# Edits to a nanobody designed against FeoA

The target is the iron transporter FeoA.

Target sequence: MKKLSQLQIGKTGIIKEFTDLEMSLKLMEMGCLPGEEIKVERVAPLGDPIAVNVSGYMLSLRKQEASTIILQ

Starting nanobody, numbered sequentially along the chain: QVQLVESGGGLVQAGGSLRLSCAASGSIRRVLLMGWYRQAPGKQRELVAAILISGRIFYGDFVKGRFTISRGNAKNTVYLQMNSLSVEDTAVYYCAAVILLLDGSIRTYWGQGTQVTVSS

Modelled complex:
Amino acid sequence: MKKLSQLQIGKTGIIKEFTDLEMSLKLMEMGCLPGEEIKVERVAPLGDPIAVNVSGYMLSLRKQEASTIILQ
Amino acid sequence: QVQLVESGGGLVQAGGSLRLSCAASGSIRRVLLMGWYRQAPGKQRELVAAILISGRIFYGDFVKGRFTISRGNAKNTVYLQMNSLSVEDTAVYYCAAVILLLDGSIRTYWGQGTQVTVSS
């Protein structure tokens, strides 16, 4: 089980599953959909938040939010 | 568990239309998202359309107003109306759903796919 929060800067994953109902609703509203590629572009100095690219759009996610996304 | 049953694919002339349907059944508490992805030979799978429980809709950029996703009157059913089809739309179309199961877990399900072939 690989979480988005564990993905290293510059690496890409494919969104597979979600572990939390409320977070999944927020993440999907922002375009984090199953089957979409998600790339970690930047990580703030304290490791939180992270900047990700989903299908060409940059999003800022907190580590807690990223931890609820399971990658393929 | 959960099954996605999709239908409506086939062969169509360029400029024509097709309507895909997908129904989810099984141990479902709530459907959080339903939609379609497609994959053409030699290409990566791409989002076609998705509708969230909130009613928000996403379309792939290539859709350009030609396709419309909608919820059916039947429970846990969505339709994809595809108009103005071109050869570039030839692909296998997969239904997908994000589902809150009765046991409280959240799972993503994929259909087996239906072939859409557009001839010139």

All structures and outcomes described here are computational predictions for the binding interface, not measurements.

## 1. Arg107Lys

Arg107, in the binder's CDR3 loop, forms a salt bridge with target Glu17. The predicted outcome of Arg107Lys is essentially no change in affinity. Lysine makes the same bridge, so either positive side chain appears to serve. The starting design remains the running best.

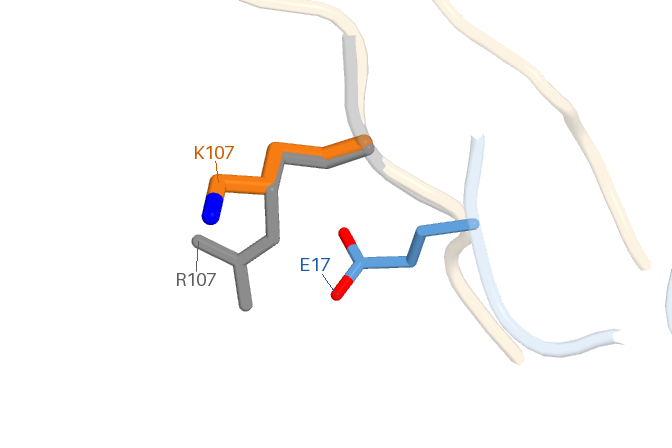
Arg107Lys beside target Glu17, with the old side chain in gray, the new one in orange and the target in blue. Here and below, any dashes link polar atoms that lie close in one sampled model; the description keeps to bonds found in a majority of the models.

## 2. Arg107Ile

Arg107Ile removes the charge that pairs with target Glu17. The variant is modelled as about as effective a binder as the running best, and is not kept. Isoleucine only grazes Glu17, which suggests that the salt bridge adds little.

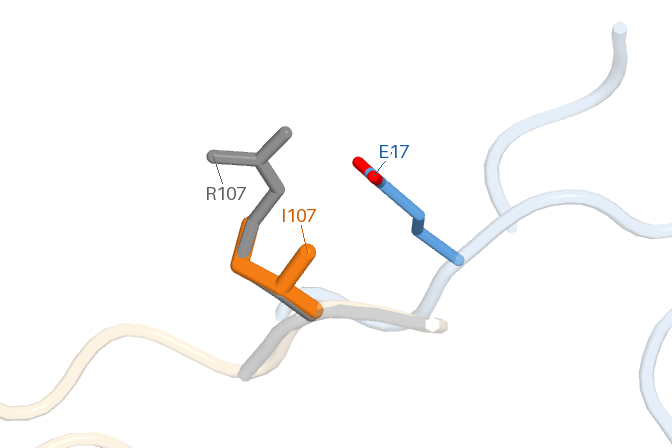
Arg107Ile beside target Glu17.

## 3. Thr108His

Thr108 in CDR3 hydrogen-bonds to the backbone of target Lys16 and rests against target Pro34. With Thr108His in place, the binder is predicted to underperform the running best. It docks differently, with His108 against target Leu25 and Glu29 and hydrogen-bonded to the latter. The ring may be too large for the space threonine occupies, and the edit is dropped.

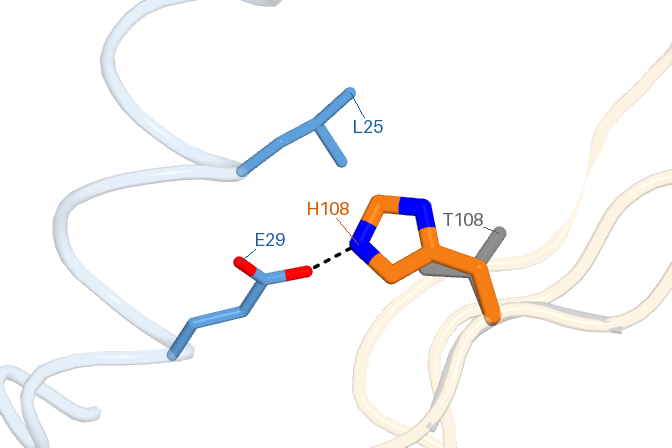
Thr108His with target Leu25 and Glu29, the old binder overlaid on the new pose.

## 4. Phe58His

Phe58 in CDR2 lies against target Gly31 and Leu33. Phe58His strengthens the predicted interaction with the target. Histidine retains the contact with target Leu33 and adds a hydrogen bond to the backbone of target Met28, while the binder's Arg107 loses its salt bridge. A ring that can both pack and hydrogen-bond probably suits this stretch of accessible backbone. The variant becomes the running best.

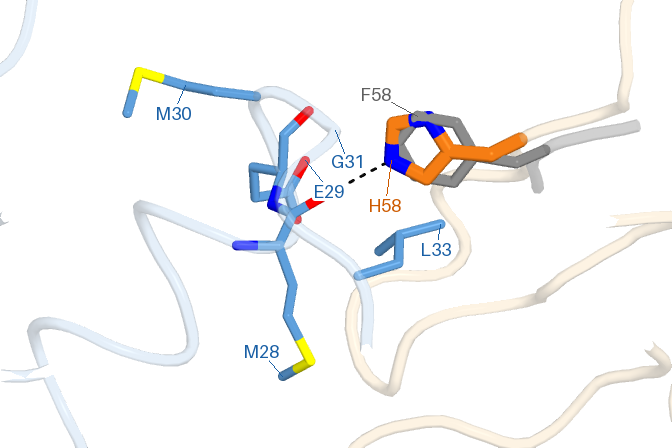
Phe58His with target Met28, Glu29, Met30, Gly31 and Leu33.

## 5. Ile57Leu, Leu101Gly and Arg107Ser

Ile57 in CDR2 and Leu101 in CDR3 have no persistent target contact, and Arg107 now only brushes target Glu17. The predicted outcome of Ile57Leu, Leu101Gly and Arg107Ser together is a loss of affinity. None of the new residues gains a contact, and the binder's Thr108 loses a backbone hydrogen bond to Glu17 that it makes in the running best. Glycine might loosen CDR3, but no single edit can be blamed. All three are dropped.

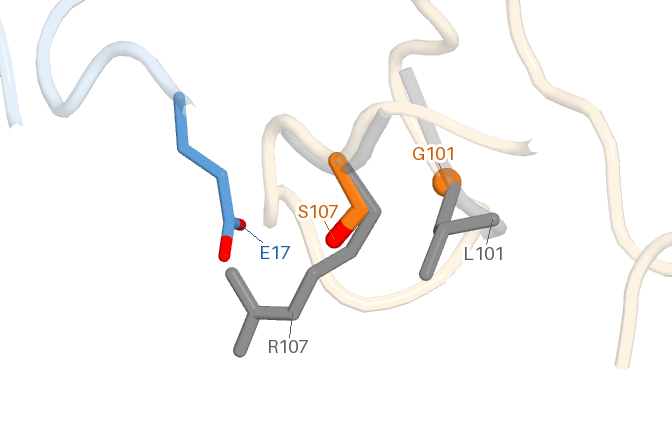
Arg107Ser and Leu101Gly with target Glu17.

## 6. Ile106Lys

Ile106 in CDR3 sits against target Asp20 and Leu21. As a variant of the running best, Ile106Lys is predicted to be a far weaker binder, and it is discarded. No reliable binding pose emerges, so new contacts cannot be assigned. Placing a charge against Leu21 may cost more than the nearby Asp20 can repay.

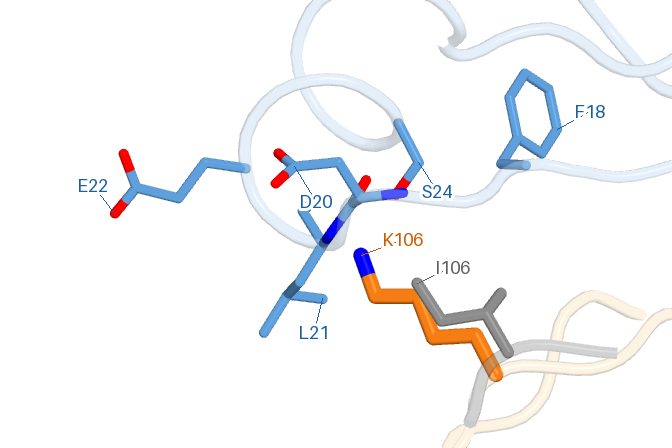
Ile106Lys overlaid on the earlier pose, with target Phe18, Asp20, Leu21, Glu22 and Ser24.

## 7. Ile106Asn

Ile106Asn offers target Asp20 and Leu21 a neutral, polar side chain of similar size to isoleucine. With it in place, the binder is expected to fall far short of the running best, which stands. Its placement on the target is uncertain. The loss probably reflects a need for nonpolar surface here, beyond any objection to charge.

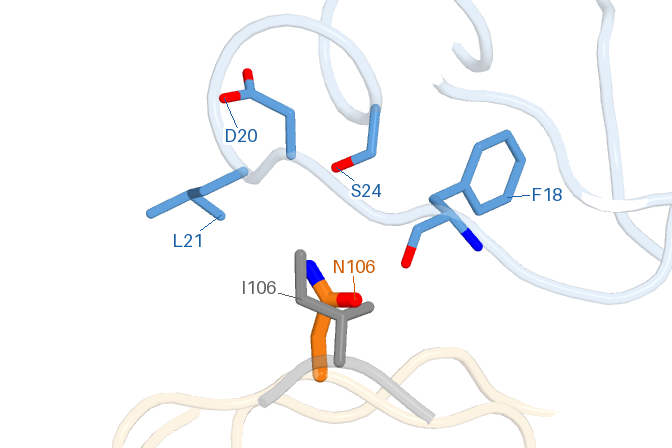
Ile106Asn overlaid on the earlier pose, with target Phe18, Asp20, Leu21 and Ser24.

## 8. Ile106Tyr

Ile106Tyr puts an aromatic ring where isoleucine meets target Asp20 and Leu21. The edit greatly weakens the modelled interaction and is not retained. The complex again lacks a dependable pose. Since tyrosine has ample nonpolar surface, size and shape seem to matter too.

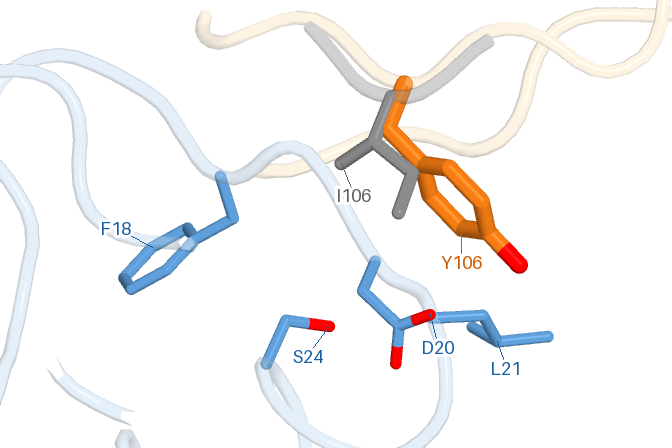
Ile106Tyr overlaid on the earlier pose, with target Phe18, Asp20, Leu21 and Ser24.

## 9. Arg107Lys

Arg107Lys is now made in the His58 background, where arginine scarcely reaches target Glu17. The prediction is little or no change in affinity. Lysine restores the salt bridge, while the binder's Thr108 loses its backbone hydrogen bond to Glu17. The two changes may cancel, or both may be minor. The running best is unchanged.

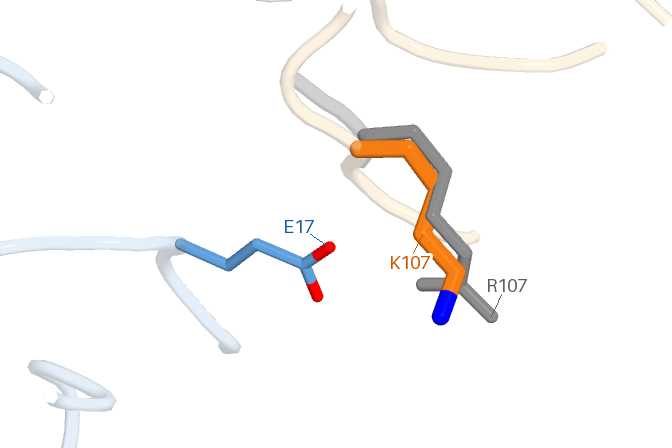
Arg107Lys with target Glu17.

## 10. Val98Lys

Val98 in CDR3 nestles among target Phe18, Met28 and Pro34. The Val98Lys variant is computed to be a much weaker binder and is set aside. It cannot be positioned on the target with confidence. A long, charged side chain is presumably hard to bury among these nonpolar residues.

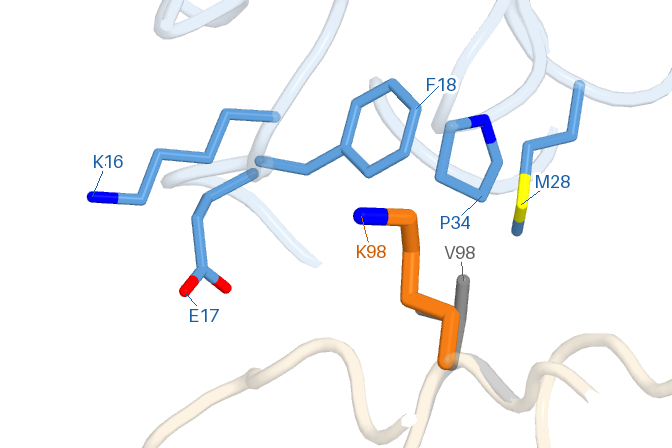
Val98Lys overlaid on the earlier pose, with target Lys16, Glu17, Phe18, Met28 and Pro34.

## 11. Leu32Asp

Leu32 in CDR1 contacts the target's helical residues Leu21 and Leu25. With Leu32Asp in place, the binder is predicted to perform far below the running best. The pose shifts, bringing Asp32 against target Leu33, and binder residues Tyr37, Val98 and Ile106 lose their packing with target Pro34, Phe18 and Asp20, respectively. A carboxylate likely fits poorly on the hydrophobic face of the helix. The edit is dropped.

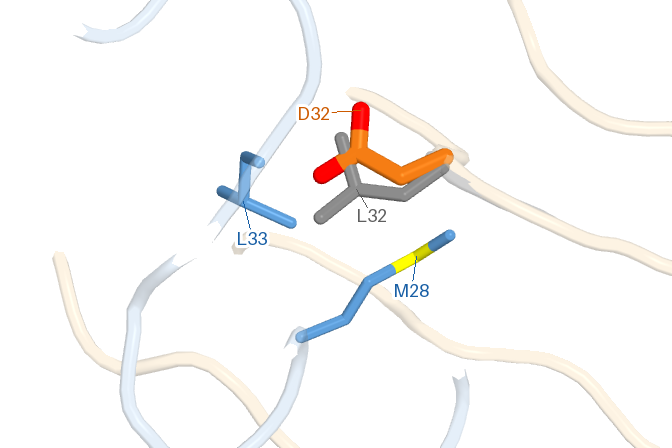
Leu32Asp with target Met28 and Leu33, the old binder overlaid on the new pose.

## 12. Ile106His

Ile106His replaces the aliphatic contact with target Asp20 and Leu21 by a polar ring. It sharply weakens the predicted interaction and is discarded. No trustworthy pose is found. Together with lysine, asparagine and tyrosine, the result points to a preference for an aliphatic hydrophobic residue.

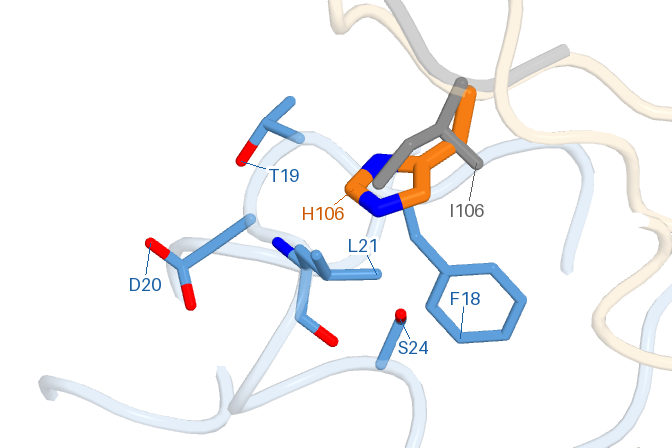
Ile106His overlaid on the earlier pose, with target Phe18, Thr19, Asp20, Leu21 and Ser24.

## 13. Leu102Arg

Leu102 in CDR3 makes no lasting contact with the target. For Leu102Arg, predicted affinity stays about the same. Arginine does not engage the target either, which probably explains why its charge is tolerated, although the binder's Tyr37 loses a contact with target Gly35. The edit is not carried forward.

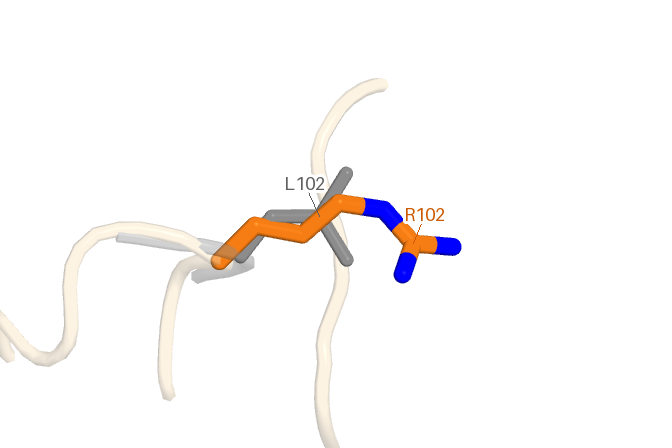
Leu102Arg, with no target residue near enough to be drawn.

## 14. Leu52Phe

Leu52 in CDR2 leans on target Met28 and Glu29. The Leu52Phe variant is modelled as a weaker binder and is not kept. Phenylalanine retains both contacts and reaches target Leu33, and the binder's Arg56 gains a salt bridge with Glu29. However, the binder's His58 loses its hydrogen bond to Met28, and its Tyr37 parts from target Pro34 and Gly35. The larger ring seems to disturb more than it adds.

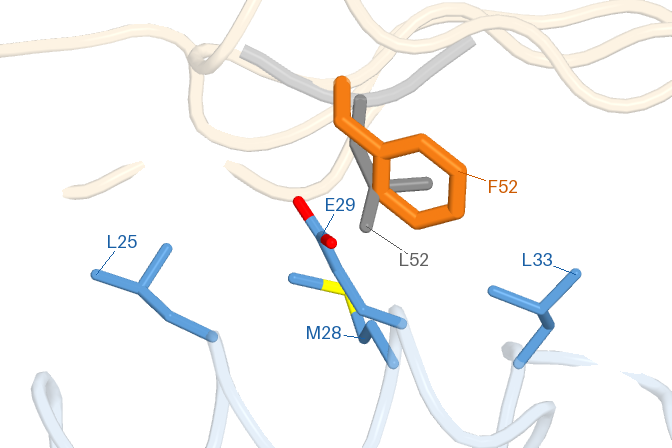
Leu52Phe with target Leu25, Met28, Glu29 and Leu33.

## 15. Thr108Leu

The binder's Thr108 hydrogen-bonds to the backbone of target Lys16, makes a backbone hydrogen bond with target Glu17 and touches target Pro34. With Thr108Leu in place, the binder is expected to underperform the running best. Leucine keeps only the Pro34 contact, and binder residues Tyr37, Val98 and Trp110 lose their packing with target Gly35, Phe18 and Pro34, respectively. Like histidine, leucine may be too bulky here. The edit is dropped.

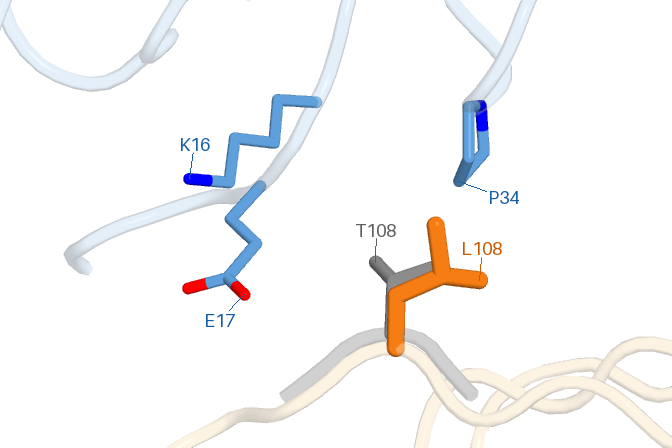
Thr108Leu with target Lys16, Glu17 and Pro34.

## 16. Leu100Trp, Ile106Leu and Thr108Val

In CDR3, Leu100 skims target Leu21, Ile106 meets target Asp20 and Leu21, and Thr108 engages target Lys16, Glu17 and Pro34. Together, Leu100Trp, Ile106Leu and Thr108Val strengthen the predicted interaction, and the variant becomes the running best.

Trp100 lies against target Leu21 and Leu106 against target Phe18. Val108 gives up the hydrogen bond to Lys16, but keeps the backbone bond with Glu17 and packs against Glu17 and Pro34. Leucine preserves the aliphatic character of position 106 and valine the compact, branched shape of threonine, which may be why they fit. This variant alone cannot apportion the credit.

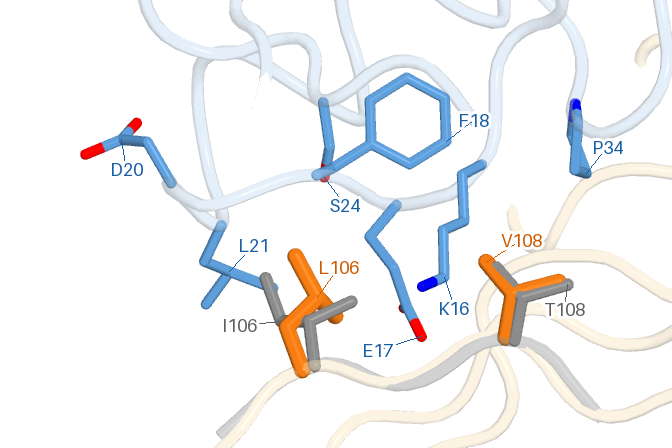
Ile106Leu and Thr108Val with target Lys16, Glu17, Phe18, Asp20, Leu21, Ser24 and Pro34.

## 17. Trp100Leu

Trp100Leu returns the binder's tryptophan, which rests on target Leu21, to the original leucine. The predicted outcome is a gain of affinity, and this variant becomes the running best. Leu100 makes only marginal contact with Leu21, so the contacts do not explain the gain. The reversal does indicate that the preceding improvement comes from Ile106Leu, Thr108Val or both.

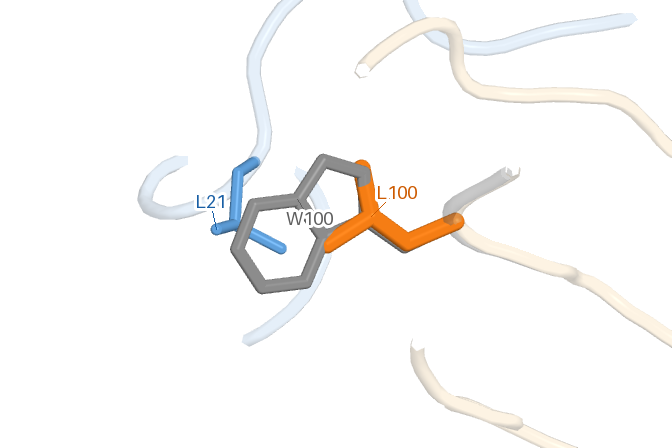
Trp100Leu with target Leu21.

## 18. Leu32Tyr, Ser54Gly and Val108Ala

The binder's Leu32 now covers target Leu21, Leu25 and Met28, Ser54 in CDR2 hydrogen-bonds to target Glu29, and Val108 contacts target Glu17 and Pro34. The variant carrying Leu32Tyr, Ser54Gly and Val108Ala is predicted to be a far weaker binder and is discarded. Tyr32 reaches only Leu21, Gly54 has no stable contact, and Ala108 merely grazes target Lys16. Each position loses contacts, so any of the edits could contribute.

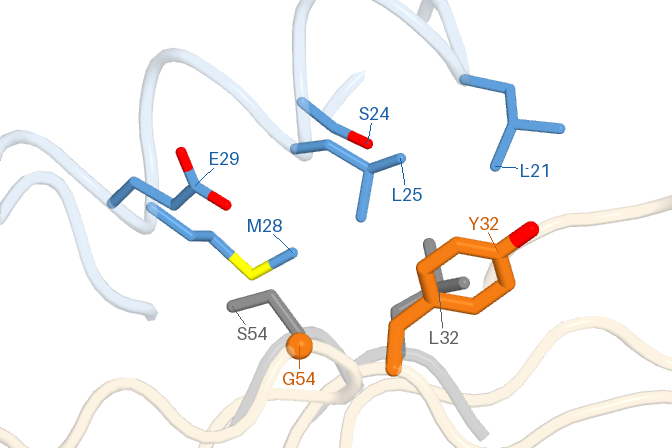
Leu32Tyr and Ser54Gly with target Leu21, Ser24, Leu25, Met28 and Glu29.

## Final design and target preferences

The overall best is variant 17, which carries Phe58His, Ile106Leu and Thr108Val. It is predicted to bind far better than the starting design, and its interface is modelled with confidence.

Final sequence: QVQLVESGGGLVQAGGSLRLSCAASGSIRRVLLMGWYRQAPGKQRELVAAILISGRIHYGDFVKGRFTISRGNAKNTVYLQMNSLSVEDTAVYYCAAVILLLDGSLRVYWGQGTQVTVSS

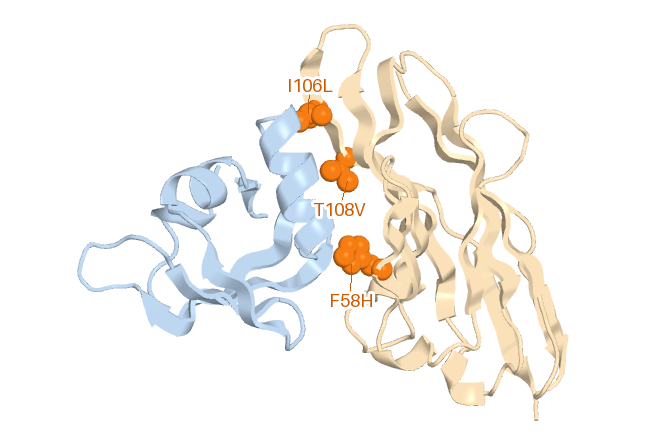
The final complex, with the target in pale blue, the binder in pale orange and the side chains that differ from the start as orange spheres.

The predictions favor a binder that covers target Phe18, Leu21, Leu25, Met28 and Pro34 with modestly sized aliphatic side chains: leucine at 32 and 52, valine at 98, and leucine or isoleucine at 106. Position 108 appears to suit a compact β-branched residue, valine or threonine, that allows the backbone hydrogen bond with target Glu17. At 58, histidine is favored over phenylalanine, and in the final design it hydrogen-bonds to the backbone of target Met28 and Glu29. The binder's Leu33, Tyr37, Leu47, Ser54, Arg56 and Trp110 complete the interface, though none is tested on its own.

The predictions disfavor aspartate at 32, lysine at 98, polar or aromatic residues at 106, and extra bulk at 52, 100 or 108. A salt bridge from position 107 to target Glu17 brings no evident benefit, and added contacts are not by themselves a sign of better predicted binding.